Editing a nanobody against a Lachnospiraceae DUF4176 protein

The target is a DUF4176 domain-containing protein from Lachnospiraceae, possibly one domain of it: MNDNYLKLGSVFMQKTPNTMPLMVVGYLPVHPDTEEMYDYLVVLYPQGWISENSLLMIDHEEVGEVLFGGYFDEKTDEVMSKIQALE

The starting binder is a nanobody, numbered sequentially along the chain: QVQLVESGGGLVQAGGSLRLSCAASGFTSGIVGVYWYRQAPGKEREWVAAIFTFTDETRYADSVKGRFTISRDNAKNTVYLQMNSLKPEDTAVYYCNVEDTPERYKLTHYWGQGTQVTVSA

Every structure and binding outcome here comes from a computer model, and none has been measured in an experiment.

1. What does Tyr35Phe + Tyr105Met + Leu107Ser do to the starting nanobody, our first template? Prediction: the modelled interface deteriorates sharply. In the template, Tyr35 in CDR1 hydrogen-bonds to the backbone of target Met20. In CDR3, Tyr105 lies against target His31, Pro32, Leu55, Leu56 and Met57, while Leu107 meets target Leu56. The edits remove a hydroxyl, a ring and a hydrophobic side chain together. The variant cannot be placed reliably, so their effects cannot be separated.

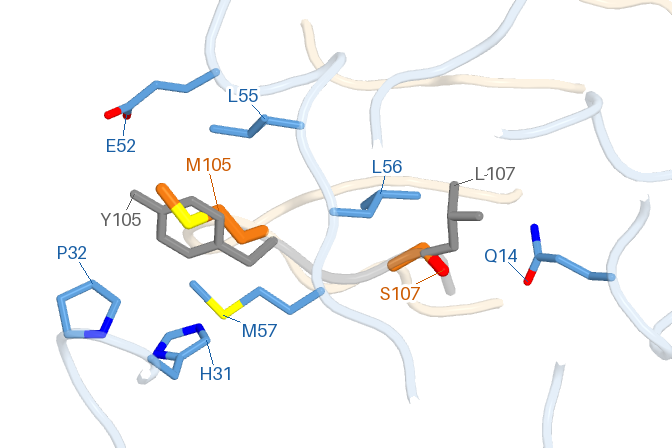
Tyr105Met and Leu107Ser near target His31, Pro32, Leu56 and Met57, with old side chains in gray, new ones in orange and target residues in blue. Only one of the repeated predictions is pictured each time, with dashes for its possible hydrogen bonds; only those that persist from model to model count as bonds in the text.

2. How does Thr55Val + Arg104Thr compare with the template? Prediction: the pair is tolerated, with essentially no change. In CDR2, Val55 rests against target Pro46 as the similarly shaped threonine did. In CDR3, Arg104's salt bridge to target Asp33 and backbone hydrogen bond with target His31 give way to a faint touch on His31. Binder Tyr35 also loses its hydrogen bond. These polar links appear dispensable here, but with no gain the template stays.

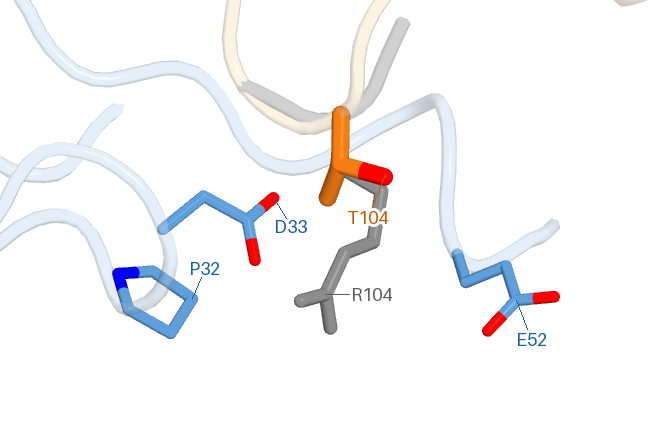
Arg104Thr beside target Pro32, Asp33 and Glu52.

3. What follows from Tyr35Trp + Tyr105Arg + Lys106Arg? Prediction: this is expected to be a much weaker binder. Tryptophan is bulkier than Tyr35 and lacks the hydroxyl that can bond to the target backbone, while Arg105 puts a charge where a ring met largely nonpolar neighbors. Lys106 only grazed target Tyr38 and Leu56. No dependable binding arrangement emerges, leaving the responsible edit unknown.

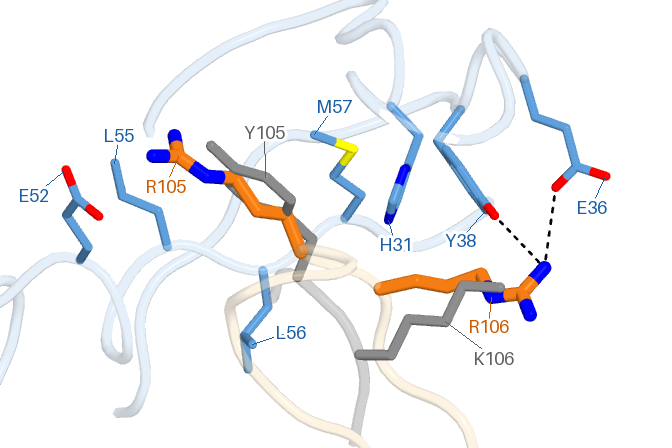
Tyr105Arg and Lys106Arg, with target His31, Tyr38, Leu56 and Met57.

4. What is the effect of Glu99Tyr, in CDR3? Prediction: affinity decreases in the model. Tyrosine keeps glutamate's hydrogen bond to target Gln14 and adds contact with target Thr19, but binder Tyr35 loses its bond to the Met20 backbone. The ring may crowd this target loop. Since step 2 tolerates losing the same bond, that loss is probably not the whole explanation.

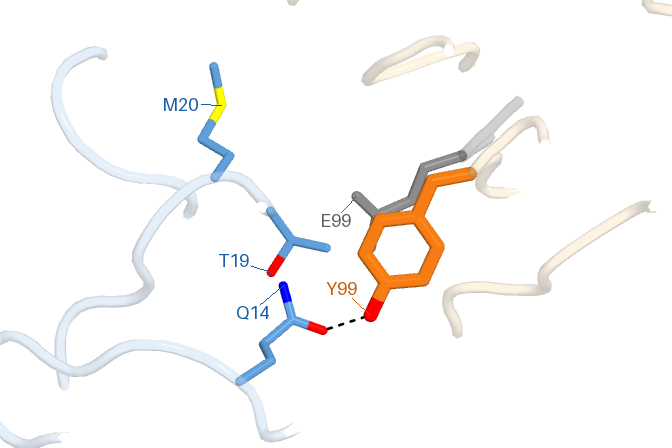
Glu99Tyr next to target Gln14, Thr19 and Met20.

5. How does the nanobody respond to Ala50Ser + Pro102Ser? Prediction: the modelled interface improves. Ala50 in CDR2 only brushed target Asn18, whereas serine hydrogen-bonds to its backbone, a sensible use of a small polar group beside a loop. Binder position 102 has no lasting target contact before or after, though replacing proline could relax CDR3. The new bond is the visible gain, but either edit may contribute. Both enter the template.

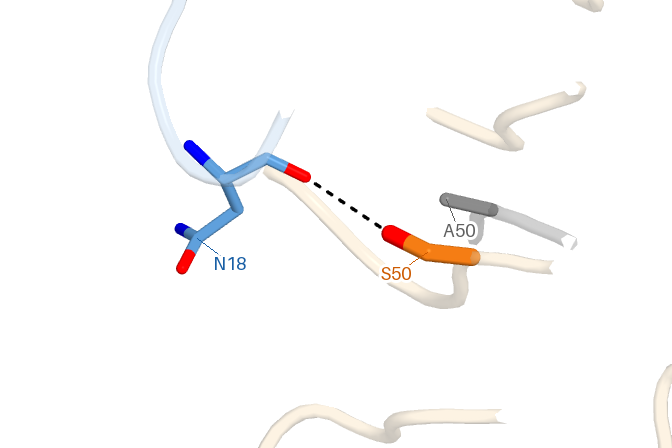
Ala50Ser alongside target Asn18.

6. What happens with Ser50Phe + Arg104Phe + Leu107Ile? Prediction: the combination is predicted to be very damaging. Phe50 cannot make serine's hydrogen bond, and Phe104 cannot form arginine's salt bridges to target Asp33 and Glu52. Ile107 changes the branching of a side chain that sat against target Leu22 and Leu56. Any of these could matter, and the model settles on no trustworthy complex to distinguish them.

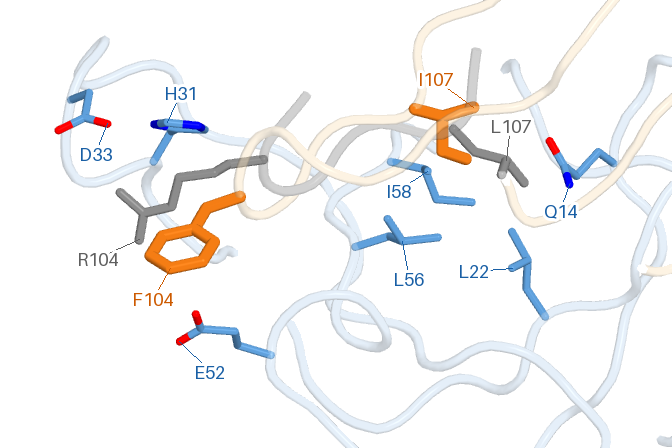
Arg104Phe and Leu107Ile, shown with target Leu22, Asp33, Glu52 and Leu56.

7. Where does Val32Leu + Tyr35Ser + Tyr105Arg lead? Prediction: modelled affinity decreases steeply. Arg105 gains a salt bridge to target Glu52 and hydrogen bonds to the target backbone, though it leaves Pro32. In CDR1, Leu32 keeps target Leu44 but loses Met20, and Ser35 gives up tyrosine's contacts with target Thr19 and Met20. Binder Ser50 and Glu99 lose their bonds to that loop's backbone too. Releasing the loop plausibly outweighs the new polar contacts.

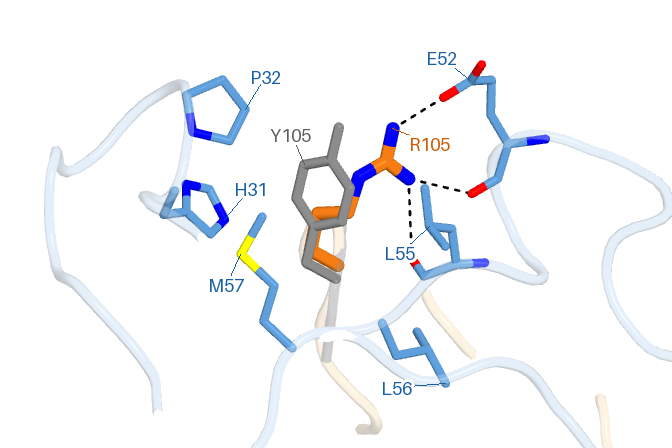
Tyr105Arg among target His31, Pro32, Glu52, Leu55 and Met57.

8. What does Tyr105Phe do alone? Prediction: expected affinity is about unchanged. Phenylalanine covers target His31, Pro32, Leu55 and Met57 just as tyrosine did, and the main-chain hydrogen bonding with Met57 persists. The hydroxyl therefore seems unnecessary, with the ring supplying the useful surface. The template keeps tyrosine.

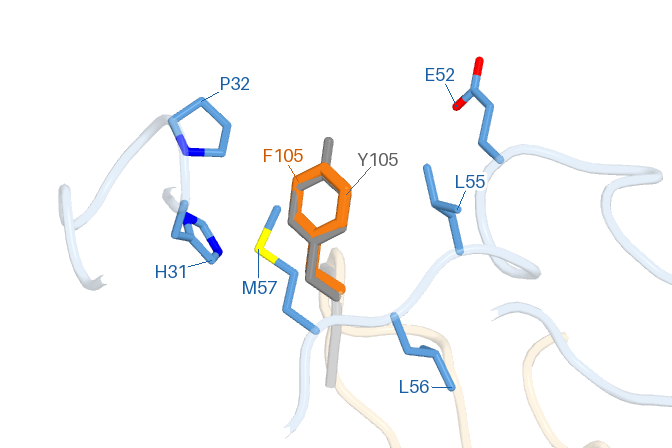
Tyr105Phe with target His31, Pro32, Leu55 and Met57.

9. How does Arg59Ser + Arg104Lys + Tyr105Ser fare? Prediction: the computed effect is strongly negative. Ser59 in CDR2 loses only a marginal contact with target Asn18. Lys104 retains the backbone bond with target His31 but neither salt bridge. Ser105 still holds target Met57, yet no longer reaches His31, Pro32 or Leu55. Because step 2 tolerates replacing Arg104, the missing ring is the likeliest cause, although it is not isolated.

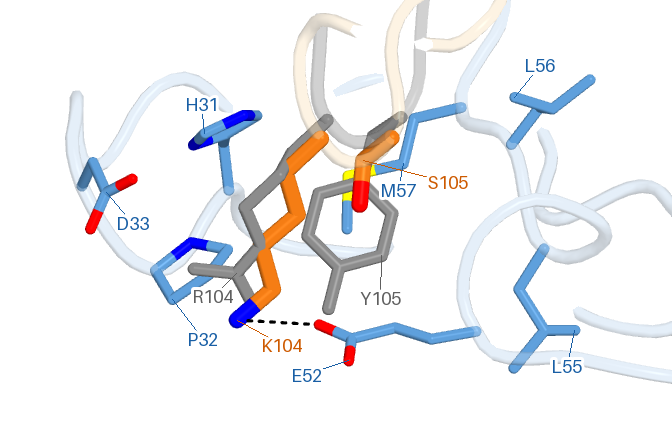
Tyr105Ser and Arg104Lys near target His31, Pro32, Asp33 and Met57.

10. What comes of Lys106Arg by itself? Prediction: the nanobody is expected to be a stronger binder. Lysine hardly engaged target Tyr38 and Leu56. Arginine lies against Tyr38, hydrogen-bonds to the backbone of target Met57 and forms a salt bridge with target Glu62. The charge is the same, so the benefit probably comes from the broad, flat guanidinium group, which can serve several partners at once. Arg106 joins the template.

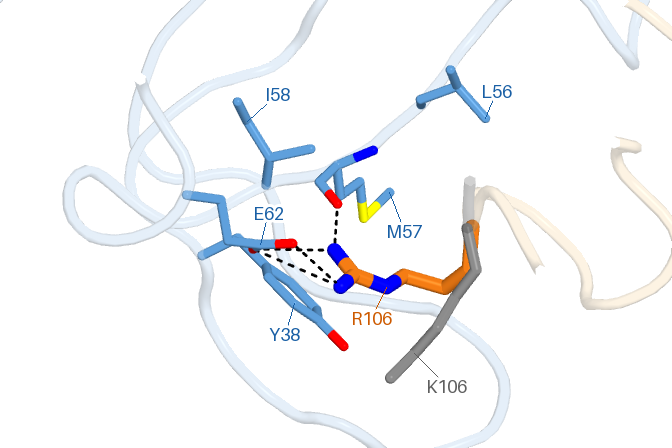
Lys106Arg beside target Tyr38, Met57 and Glu62.

11. What about Val32Met, in CDR1? Prediction: the modelled interface deteriorates markedly. Methionine touches target Met20 and Leu44 as valine did, but losses appear elsewhere. Binder Tyr35 drops its hydrogen bond, Arg106 leaves target Tyr38, and Leu107 leaves target Leu22. The longer side chain may shift how the nanobody sits, suggesting that this spot suits something compact.

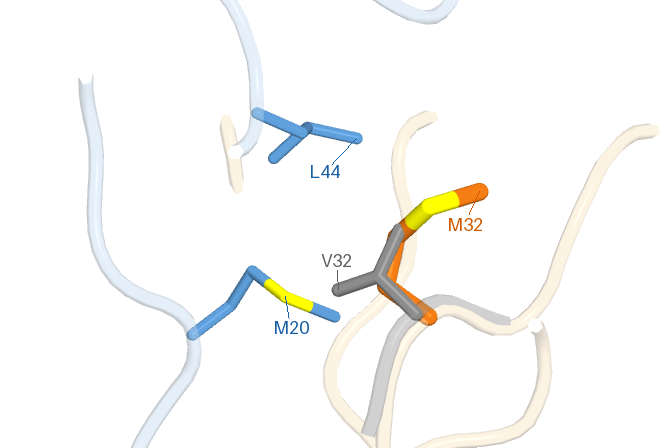
Val32Met next to target Met20 and Leu44.

12. What results from Phe52Trp + Thr101Ser + Arg106Lys? Prediction: the set is highly damaging in the model. In CDR2, Trp52 keeps target Met20 and Pro21 but trades Thr19 for Pro46, which binder Thr55 loses. Ser101 in CDR3 gains a bond to the backbone of target Asn53. Lys106 gives up arginine's links to target Tyr38, Met57 and Glu62. Reversing step 10 probably explains part of the drop, and the larger ring may add to it.

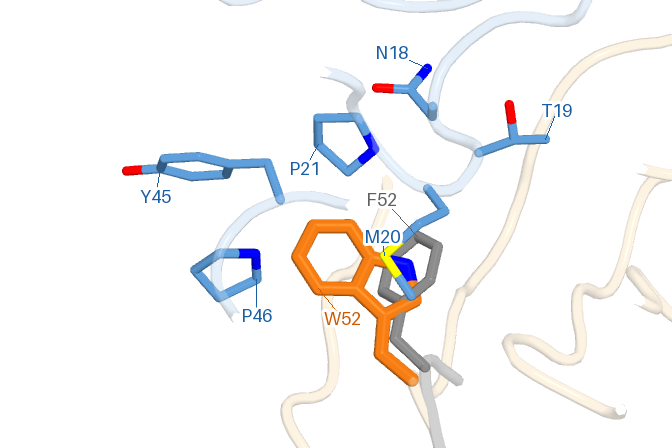
Phe52Trp with target Thr19, Met20, Pro21 and Pro46.

13. How does Phe52Asn change things? Prediction: computed affinity decreases greatly. Phenylalanine spanned target Thr19, Met20 and Pro21, while asparagine retains only Met20 and hydrogen-bonds to target Gln47. Binder Tyr37 and His109 gain hydrogen bonds, but Ser50, Thr55 and Arg104 lose their links to target Asn18, Pro46 and Asp33, respectively. Scattered polar gains apparently cannot replace a ring fitted against this loop.

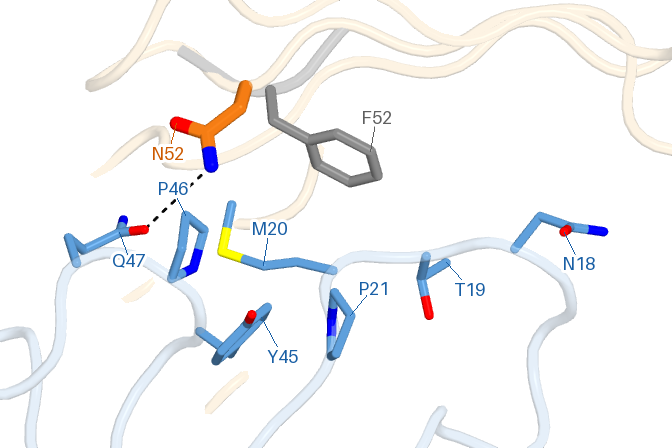
Phe52Asn near target Thr19, Met20, Pro21 and Gln47.

14. What does Leu107Tyr bring? Prediction: a far weaker binder is expected. Tyrosine keeps target Leu56 and reaches Gln14 and Leu44, but loses Leu22. Binder Thr101 gains a bond to the target backbone, while Arg106 loses its hold on target Tyr38, Met57 and Glu62. The hydroxyl may be awkward to accommodate among these leucines, moving CDR3 enough to dislodge the neighboring arginine.

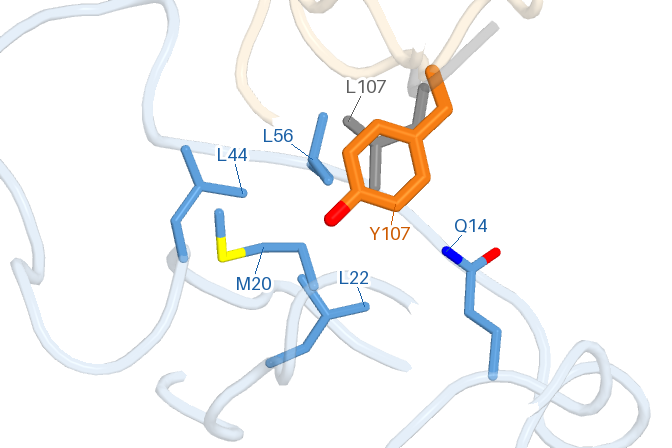
Leu107Tyr among target Gln14, Leu22, Leu44 and Leu56.

15. How does Gly30Thr + Tyr105Phe turn out? Prediction: the modelled effect is negative. Thr30 in CDR1 hydrogen-bonds to target Asn53, which glycine scarcely met, but binder Val32 loses target Leu44. Phe105 preserves tyrosine's contacts and adds target Glu52. Tyr105Phe was neutral on an earlier template, so suspicion falls on Gly30Thr, perhaps because CDR1 benefits from glycine's backbone freedom.

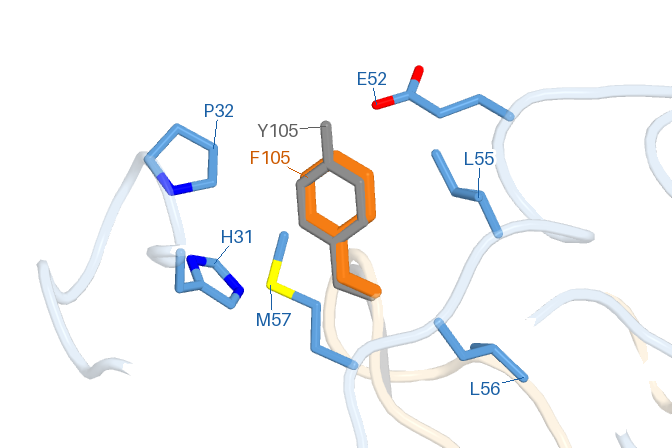
Tyr105Phe beside target His31, Pro32, Glu52 and Met57.

16. What is the outcome of Ser29Asn + Ser50Leu + Arg106Val? Prediction: modelled affinity decreases heavily. Asn29 in CDR1 loses a slight contact with target Asn53. Leu50 leans on target Asn18 but cannot replace serine's hydrogen bond. Val106, short and uncharged, only skims target His31 and Leu56 and abandons all of arginine's partners. Removing the polar groups added in steps 5 and 10 is a likely cause, though their shares are unknown.

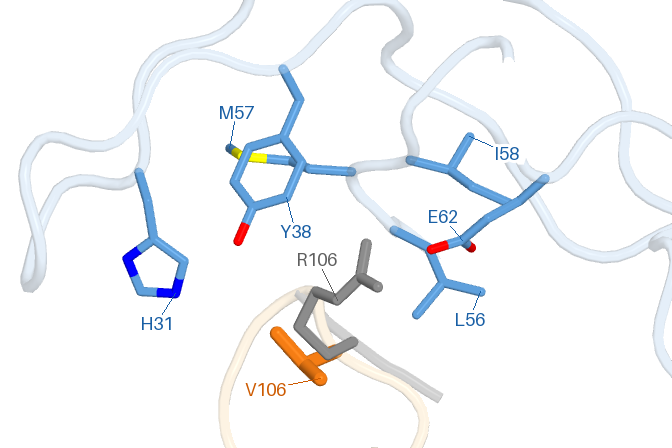
Arg106Val with target Tyr38, Leu56, Met57 and Glu62.

17. What happens with Ser102Gly + Tyr105Phe + Leu107Phe? Prediction: the combination is predicted to be advantageous. Gly102, like serine, has no stable target contact, and Phe105 matches tyrosine's contacts. Phe107 keeps leucine's partners, target Leu22 and Leu56, and extends to Gln14, Met20 and Leu44, although binder His109 leaves target Thr19. Unlike Tyr107, it has no hydroxyl and leaves Arg106's contacts intact. Fuller hydrophobic packing is a plausible explanation, but glycine may also help the loop adjust. All three edits enter the template.

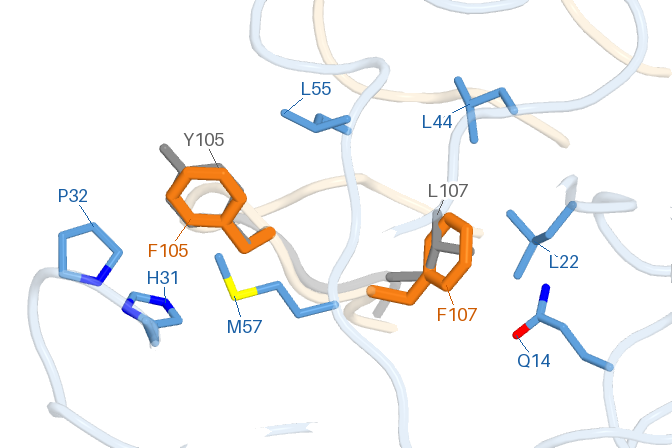
Tyr105Phe and Leu107Phe near target Leu22, His31, Leu44 and Met57.

That template is the best design overall. It carries Ala50Ser + Pro102Gly + Tyr105Phe + Lys106Arg + Leu107Phe, has a confidently modelled interface, and is expected to be a much stronger binder than the starting nanobody.

Its sequence is: QVQLVESGGGLVQAGGSLRLSCAASGFTSGIVGVYWYRQAPGKEREWVASIFTFTDETRYADSVKGRFTISRDNAKNTVYLQMNSLKPEDTAVYYCNVEDTGERFRFTHYWGQGTQVTVSA

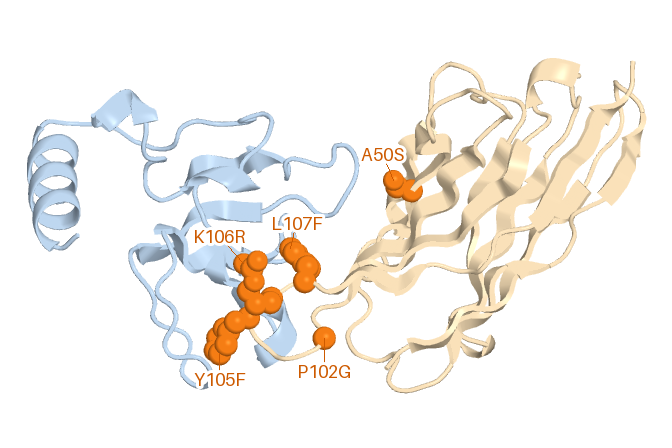
The final complex, with the target in pale blue, the binder in pale orange and side chains that differ from the start as orange spheres.

For this target, the predictions favor a CDR3 anchored along the strand containing target Leu55, Leu56 and Met57. Binder position 105 suits an aromatic ring, either tyrosine or phenylalanine. Position 106 suits arginine, which reaches target Tyr38, Met57 and Glu62. Position 107 suits a nonpolar side chain against the target's leucines, with phenylalanine present in the best combination.

They also favor a close fit around the target loop from Asn18 to Pro21. On the binder, that means Phe52 against the loop, compact Val32 beside it, and Tyr35, Ser50 and Glu99 hydrogen-bonding to its backbone. Support for Tyr35 and Ser50 comes only from combined edits. Binder positions 55 and 104 appear more forgiving.

The models argue against methionine at binder position 32, asparagine at 52, and tyrosine at 99 or 107. Removing the ring at 105 or the arginine at 106 also looks unfavorable, as does, less certainly, replacing Gly30. Above all, the predictions favor new contacts that leave the existing ones in place.